Swaps in a minibinder against the chaperone NapD

The target was the chaperone NapD from Rhodospirillales.

Target sequence: MPDEVHISSLIVHVRPECHQAARADIAARDGVEIHGDDAEGKMVLVLETPSEAEILGHIAAINDIPGIIATSLIYHEIDRPDAGHGIESPDQEEVTDA

Starting binder sequence: PEEEVIIEAKTFSELVDELLEVKREIEEEIGKENIERMVLRLRPVEKDGGMYYRIILRYKRREN

Structure prediction before any mutation:
Amino acid sequence: MPDEVHISSLIVHVRPECHQAARADIAARDGVEIHGDDAEGKMVLVLETPSEAEILGHIAAINDIPGIIATSLIYHEIDRPDAGHGIESPDQEEVTDA
Amino acid sequence: PEEEVIIEAKTFSELVDELLEVKREIEEEIGKENIERMVLRLRPVEKDGGMYYRIILRYKRREN
Repeated sequence: MPDEVHISSLIVHVRPECHQAARADIAARDGVEIHGDDAEGKMVLVLETPSEAEILGHIAAINDIPGIIATSLIYHEIDRPDAGHGIESPDQEEVTDA
Repeated sequence: PEEEVIIEAKTFSELVDELLEVKREIEEEIGKENIERMVLRLRPVEKDGGMYYRIILRYKRREN
């Protein structure tokens, strides 16, 4: 079985009037986090899944949400926990004023 | 070696639009089949009392 974590970024654009409902639907999905969005309905998601197949499943489900205009997958990364790094990248993401 | 592009904008919408344009330009320049990986990090940056958005886009070209 895979002992790896797939990390992908997905760009989602939803109609502004559907943004809050879509945001709530997306935020409820396991393995999907919203890292940024705005009132125009542009959203940056990070998908963290045990395999590429789950990434594709999330994309299909997100495309079915009412009001979704487009999705664009950024190429994904595989993080291997055997190296003692855990599930995420070894360094934390930088924050404001880093 | 990995390549890195930094994208900054004052609004999130402008940031996303520029990201997609930069991704398209990279794919046109080197070919989708020649990109081994491409990842991004998004972070808000605060300076001068305003929010600024930054994406660091890192990609690796297949060596051949």

All structures and changes in binding described here were predicted by computer, and none was measured at the bench.

Design 1 made three swaps in the starting binder: p.Lys23Val in helix 1, and p.Met38Asn and p.Val39Lys in strand 2. Together they were predicted to be harmless. The binder shifted, but Val23 lay against target Ile74 as the lysine had, suggesting that this contact relied on carbon atoms more than charge. Asn38 rested on target Tyr75, which the methionine had only grazed, and position 39 stayed marginal. The starting binder remained the template, the best design so far and the basis for the next.

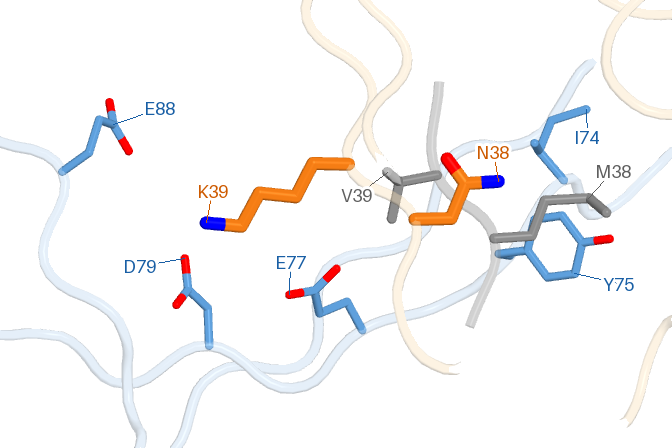
Binder swaps p.Met38Asn and p.Val39Lys, with old side chains in gray, new ones in orange and target residues, including Ile74, Tyr75 and Glu77, in blue. Dashes in these pictures mark polar contacts in a single prediction; some don't hold up in repeat predictions, and the text doesn't count them.

Design 2 put p.Leu19Lys and p.Lys23Arg into helix 1. The predicted effect was negative. Binder Leu19 had leaned on target Ile11, and Lys23 on target Ile74, but the variant could not be placed reliably. Bringing a charge up to the nonpolar Ile11 was a plausible cause, although the arginine may have contributed. Neither swap was kept.

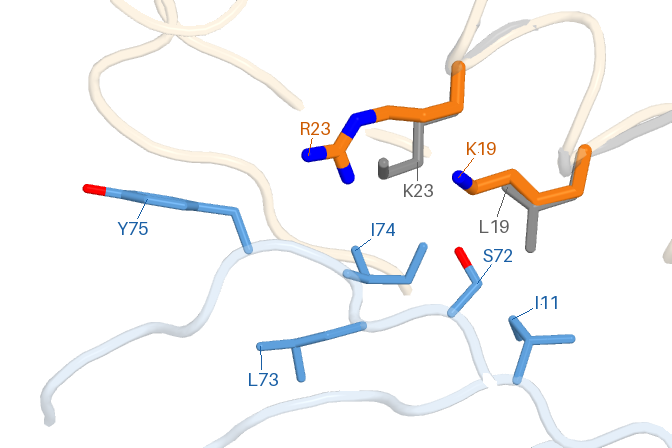
Swaps p.Leu19Lys and p.Lys23Arg, overlaid on the earlier pose near target Ile11, Ser72 and Ile74.

Design 3 paired p.Glu2Pro, in the N-terminal loop, with p.Arg37Tyr in strand 2, and was predicted to be helpful. Binder Arg37 had formed a salt bridge with target Glu77, whereas Tyr37 only brushed target Tyr75. Next door, however, binder Met38 settled onto target Ile74, and this nonpolar contact may have outweighed the lost ion pair. Position 2 had no stable contact before or after, though a role for the proline could not be excluded. This design became the template.

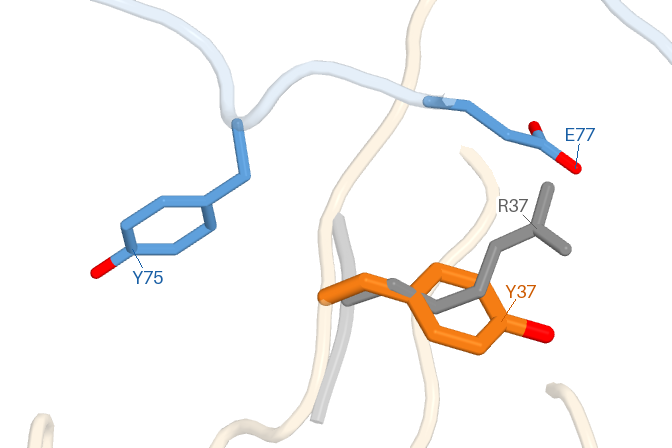
Swap p.Arg37Tyr beside target Tyr75 and Glu77.

Design 4 changed strand 2 with p.Met38Ser and p.Arg41Leu. The pair was predicted to be very harmful and was dropped. Binder Met38 had covered target Ile74 and shared a backbone hydrogen bond with target Tyr75, while Arg41 had no lasting contact. No dependable pose emerged. Serine may have been too small to pack here, since the larger polar asparagine had been tolerated in design 1, but the swap at 41 could also have been responsible.

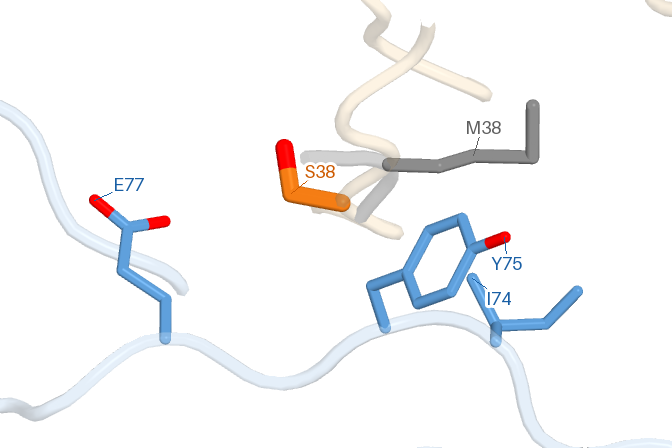
Swap p.Met38Ser, superimposed on the earlier pose with target Ile74, Tyr75 and Glu77.

Design 5 carried p.Arg43Thr in strand 2 and p.Ile56Val in strand 3, with a neutral predicted effect. Neither position engaged the target consistently with its old or new side chain, which fitted the outcome. The template stayed as it was.

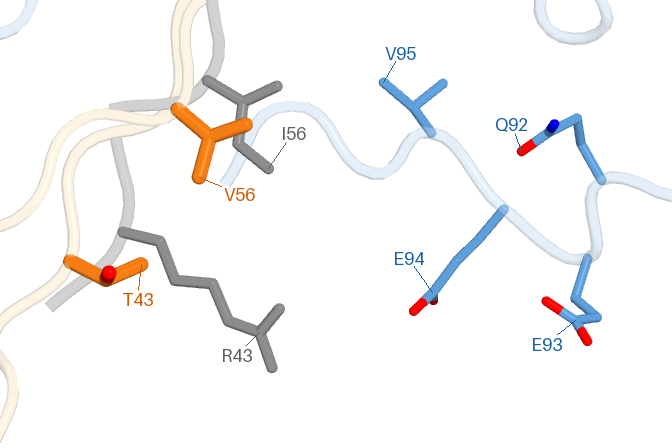
Swaps p.Arg43Thr and p.Ile56Val with target Gln92, Glu93, Glu94 and Val95.

Design 6 altered strand 1 through p.Glu4Ala, p.Ile6Val and p.Ala9Arg. The predicted effect was positive, and all three entered the template. The contacts did not explain this, as none of these positions held the target steadily before or after. Removing an acid and adding a base did make the binder less negative, which might have suited the acidic C-terminal tail of NapD.

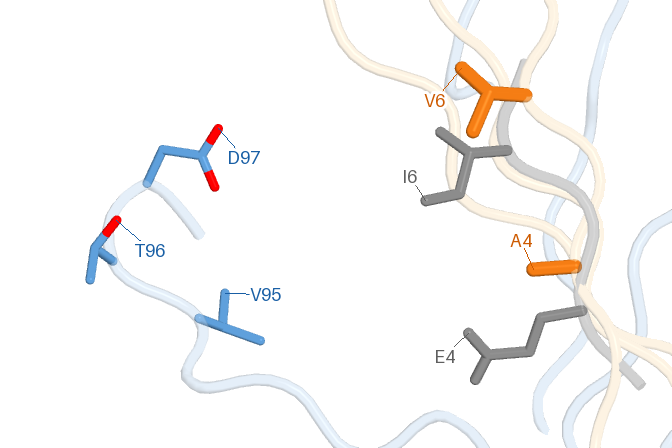
Swaps p.Ile6Val and p.Glu4Ala with target Val95, Thr96 and Asp97.

Design 7 combined p.Leu15Val in helix 1 with p.Leu40Met in strand 2. It was predicted to be helpful and became the template. Binder Met40 lay on target Ser9 and Ile74, as the leucine had, and position 15 remained without a stable partner. The pose moved: binder Lys23 gained a salt bridge to target Glu93, while binder Val16, Leu19 and Val39 left target Lys42, Ile74 and His76, respectively. The flexible methionine may have allowed a better fit, but its share could not be separated from that of Val15.

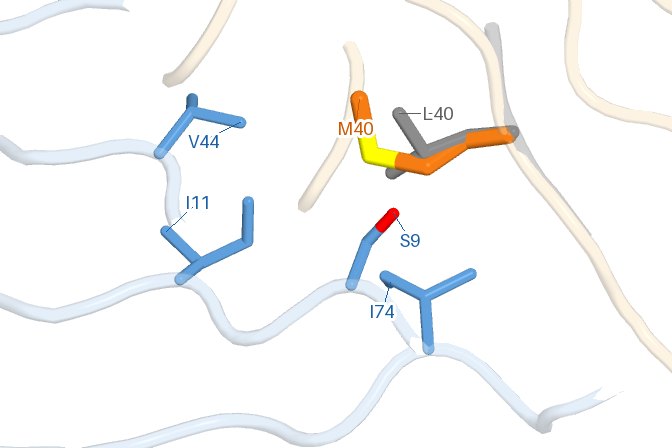
Swap p.Leu40Met among target Ser9, Ile11, Val44 and Ile74, with the old binder overlaid on the new pose.

Design 8 introduced p.Glu3Arg in strand 1 and p.Pro44Glu in strand 2, for a positive predicted effect. Neither site had a persistent target contact in either form, and as the binder shifted, its Lys23 lost the salt bridge to target Glu93. The contacts therefore left the gain unexplained. One possibility was that strand 2 benefited from losing a proline, which lacks the backbone NH used in strand pairing. Both swaps were carried forward.

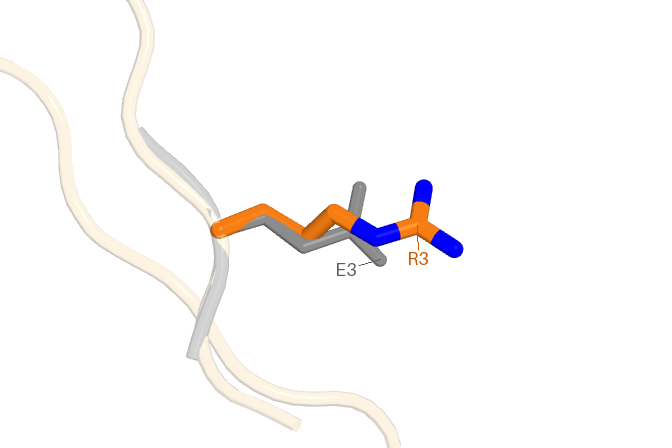
Swap p.Glu3Arg, with the old binder overlaid on the new pose and no target residue near enough to draw.

Design 9 tried p.Ser13Tyr in helix 1 and p.Lys32Met in a loop. The predicted effect was strongly negative. Binder Ser13 had made a backbone hydrogen bond to target Asp38 and further hydrogen bonds to target Glu40 and Lys42, whereas binder Lys32 had no regular partner. The variant found no convincing placement, probably because a bulky ring could not fit the polar niche that serine had occupied. The template was unchanged.

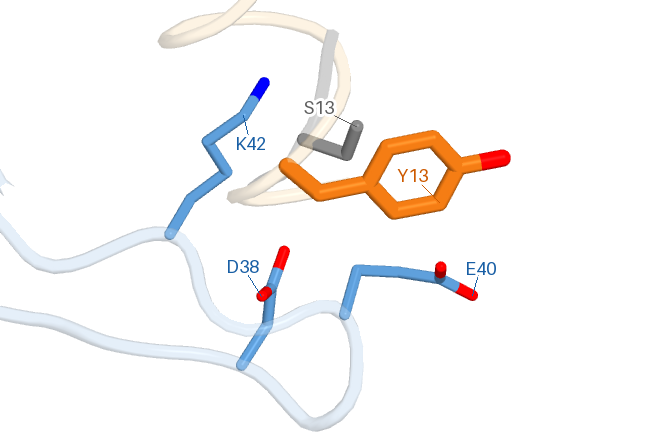
Swap p.Ser13Tyr beside target Asp38, Glu40 and Lys42.

Design 10 joined p.Leu20Glu in helix 1 to the strand 2 reversion p.Met40Leu, and was predicted to be harmful. Binder Glu20 kept the contact with target Ile11 and added packing and a hydrogen bond with target His13. Leu40 still met target Ser9 and Ile74 but missed Val44, which Met40 reached in the template. In the shifted pose, binder Val16 and Leu42 picked up target Lys42 and His35, respectively. These additions apparently did not make up for a charge beside target Ile11, the shorter reach at 40, or both. The swaps were discarded.

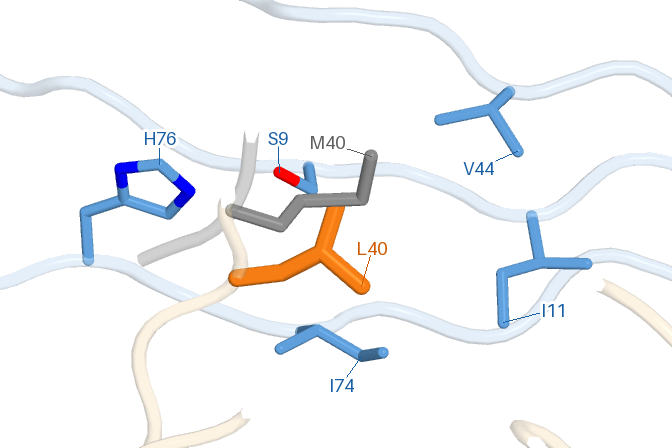
Swap p.Met40Leu among target Ser9, Ile11, Val44, Ile74 and His76.

Design 11 made p.Phe12Tyr in helix 1 and p.Met40Thr in strand 2. It was predicted to be very harmful and was set aside. Binder Phe12 had spread across target Gly36, Asp37, Asp38, Lys42, Met43 and Val44, while Met40 had spanned target Ser9, Val44 and Ile74. The new pose was too uncertain to interpret. The tyrosine hydroxyl may have lacked room, or the short, polar threonine may have left nonpolar surface uncovered.

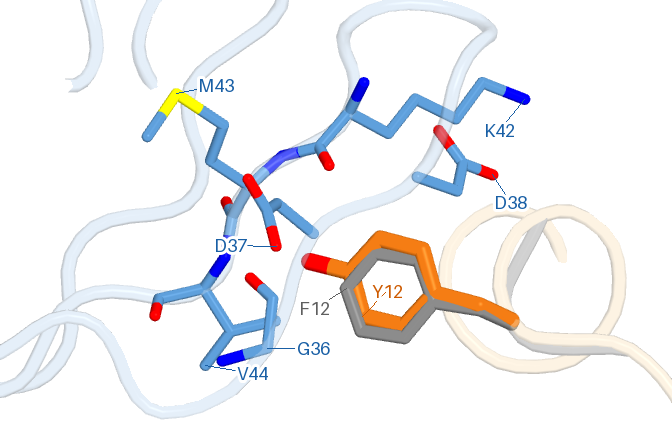
Swap p.Phe12Tyr, overlaid on the earlier pose against target Gly36 to Asp38 and Lys42 to Val44.

Design 12 brought p.Val6His into strand 1 and p.Met38Trp into strand 2, with a strongly negative predicted effect. Binder Val6 had lightly touched target Val95 and Asp97, and His6 held neither. The pose shifted, and Trp38 only skimmed target Ile74 and Tyr75, without the packing and backbone hydrogen bond seen with methionine. The rigid indole may have been too large to let strand 2 lie close. The template was retained.

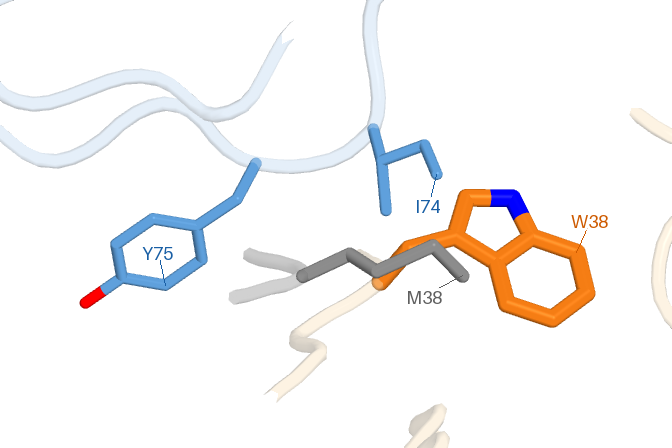
Swap p.Met38Trp next to target Ile74 and Tyr75.

Design 13 consisted of p.Ala4Phe in strand 1 and p.Phe12Met in helix 1. The pair was predicted to be harmful and went no further. As the binder moved, its position 4 exchanged target Val95 for Pro90. Met12 retained target Gly36, Asp37 and Asp38 but lost Lys42, Met43 and Val44, suggesting that a slender chain could cover only part of the surface served by a flat ring.

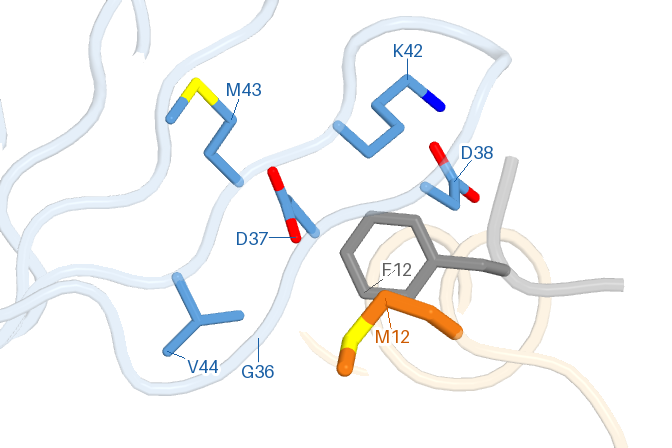
Swap p.Phe12Met with target Gly36 to Asp38 and Lys42 to Val44.

Design 14 tested p.Ser13Lys in helix 1 with p.Tyr37Leu in strand 2. The predicted effect was strongly negative, so the template stood. Binder Ser13 had hydrogen-bonded to target Asp38, Glu40 and Lys42, and Tyr37 had by now come to rest on target His76. The variant had no trustworthy pose. Despite the nearby acids, lysine was perhaps too large for this niche, like tyrosine before it, and target Lys42 could have repelled it. Losing the ring at 37 may have added to the cost.

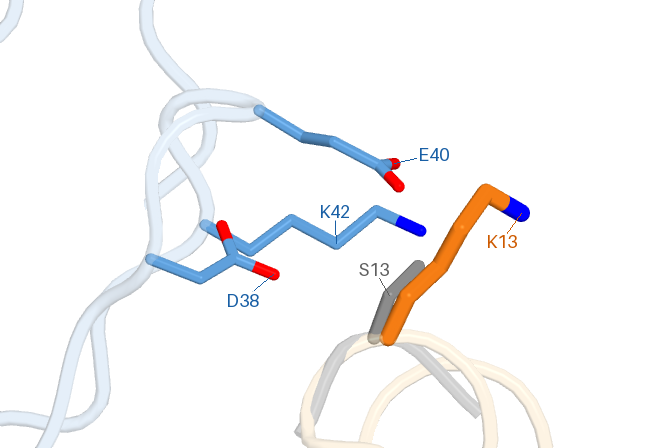
Swap p.Ser13Lys, superimposed on the earlier pose beside target Asp38, Glu40 and Lys42.

Design 15 used p.Ala4Val in strand 1 and p.Leu20Phe in helix 1, and was predicted to be very harmful. Binder Val4 lost the contact that alanine had made with target Val95. In a shifted pose, Phe20 kept target Ile11 and reached target Ser72, to which binder Lys23 also formed a hydrogen bond. Either larger side chain could have pushed the binder into a poorer fit despite those new contacts. Neither was adopted.

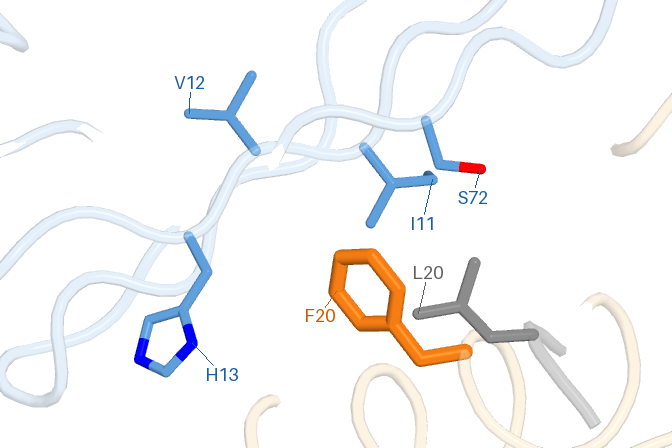
Swap p.Leu20Phe near target Ile11, Val12, His13 and Ser72.

Design 16 made p.Pro1Ser at the N-terminus and p.Val39Ala in strand 2. The swaps were predicted to be helpful and joined the template. Their own contacts were faint: Ser1 grazed target Glu94, where proline had had no stable contact, and Ala39 gave up the valine's packing on target His76 for a light touch on Ile74. The pose shifted, however, and binder Pro2 and Ala4 formed backbone-to-backbone hydrogen bonds with target Glu94, while binder Arg3 made a salt bridge to it. This strand-like pairing with the target's tail probably explained the gain, though either swap might have enabled it.

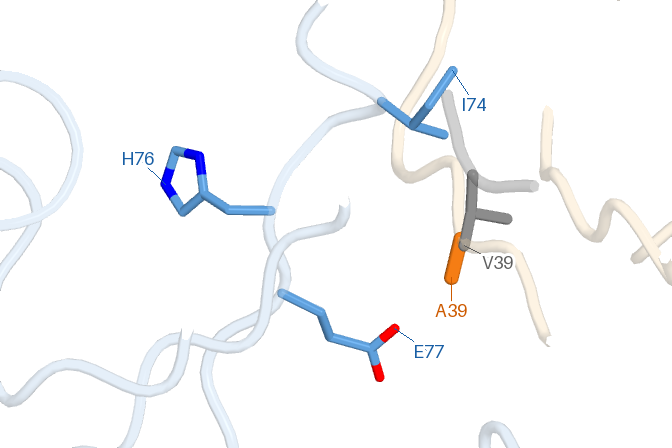
Swap p.Val39Ala near target Ile74, His76 and Glu77.

Design 17 placed p.Phe12Asn and p.Asp17Glu in helix 1. Their predicted effect was strongly negative, and both were rejected. Binder Phe12 had covered the patch around target Gly36 and Val44, and Asp17 had formed a salt bridge with target Lys42. No reliable complex was obtained. Glutamate preserved the charge, so losing the aromatic ring seemed the likelier cause, although a longer acid could have strained the salt bridge.

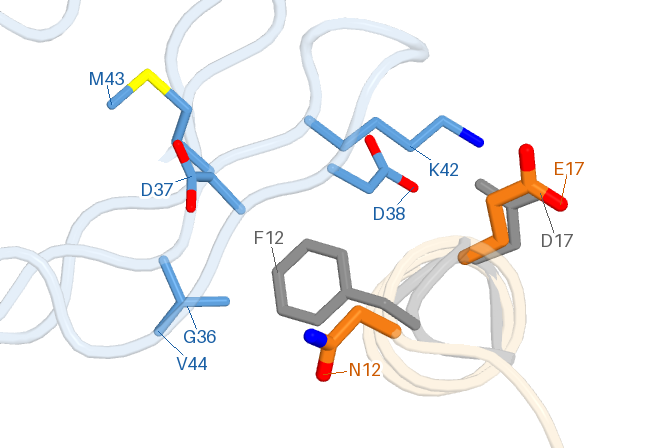
Swaps p.Phe12Asn and p.Asp17Glu, overlaid on the earlier pose with target Gly36 to Asp38 and Lys42 to Val44.

Design 18 combined p.Pro2Arg in the N-terminal loop with p.Arg58Tyr in strand 3. It was predicted to be very harmful. In place of the proline's backbone bond to target Glu94, binder Arg2 lay against target Ile87 and Glu88 and hydrogen-bonded to the latter's backbone. Binder Arg58 had both packed and formed a salt bridge with target Glu93, whereas Tyr58 found no steady partner. Each swap thus appeared to loosen the hold on this part of the tail, and the template was kept.

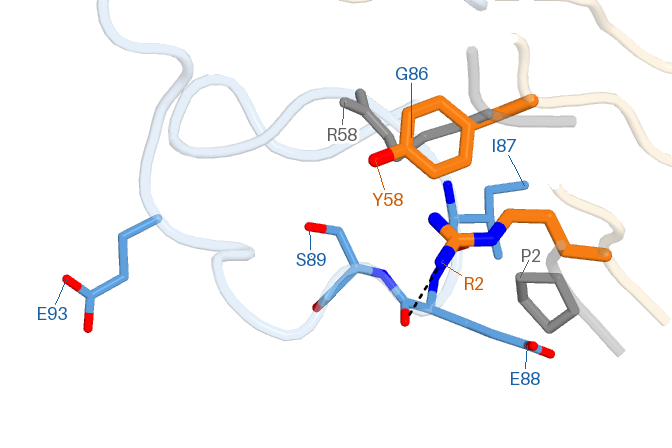
Swaps p.Pro2Arg and p.Arg58Tyr with target Gly86 to Ser89 and Glu93.

Design 19 changed helix 1 with p.Phe12Ala and p.Leu19Ser, and the predicted effect was strongly negative. Binder Phe12 had filled its broad patch and Leu19 had rested on target Ile11. With both shortened, the binder could not be positioned with confidence, plausibly because too much nonpolar contact had gone. Neither swap was carried forward.

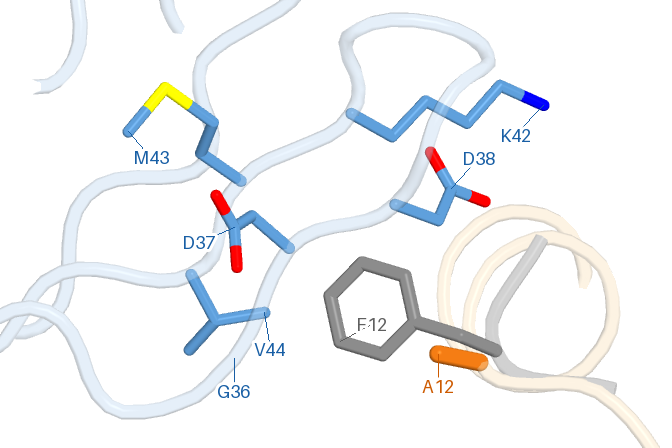
Swap p.Phe12Ala, superimposed on the earlier pose against target Gly36 to Asp38 and Lys42 to Val44.

The best design overall was design 16, which had a confidently modelled interface and was predicted to be far better than the start. It carried p.Pro1Ser, p.Glu2Pro, p.Glu3Arg, p.Glu4Ala, p.Ile6Val, p.Ala9Arg, p.Leu15Val, p.Arg37Tyr, p.Val39Ala, p.Leu40Met and p.Pro44Glu.

Final binder sequence: SPRAVVIERKTFSEVVDELLEVKREIEEEIGKENIEYMAMRLREVEKDGGMYYRIILRYKRREN

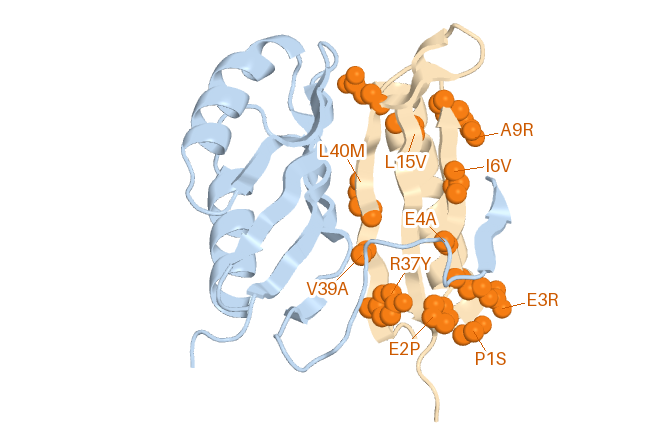
The whole final complex, with the target in pale blue, the binder in pale orange and side chains that differ from the start as orange spheres.

The predictions favored a binder that kept the original contact face of helix 1. That meant phenylalanine at 12 over target Gly36 to Asp38 and Lys42 to Val44, a small hydrogen-bonding serine at 13 by target Asp38, Glu40 and Lys42, and aspartate at 17 opposite target Lys42. Leucines at 19 and 20 covered target Ile11, and either lysine or valine at 23 could rest on target Ile74. In strand 2, they favored flexible nonpolar side chains, with Met38 on target Ile74, Met40 across target Ser9, Val44 and Ile74, and Leu42 on target Val44.

They also favored a second hold, on the target's acidic tail. In the final model, binder Pro2, Ala4 and Val6 paired through their backbones along target Glu94, Thr96 and Ala98. Binder Val5 lay against target Ala98, whose backbone accepted a hydrogen bond from binder Arg9, and arginines at 3 and 58 formed salt bridges with target Glu94 and Glu93, respectively.

The predictions disfavored designs that replaced binder Phe12, enlarged positions 4 or 13, or put polar or charged residues at 19, 20 or 40. The same held for phenylalanine at 20, serine or tryptophan at 38, histidine at 6, and the joint loss of Pro2 and Arg58. Every design changed more than one residue, so these preferences for individual positions remained inferences.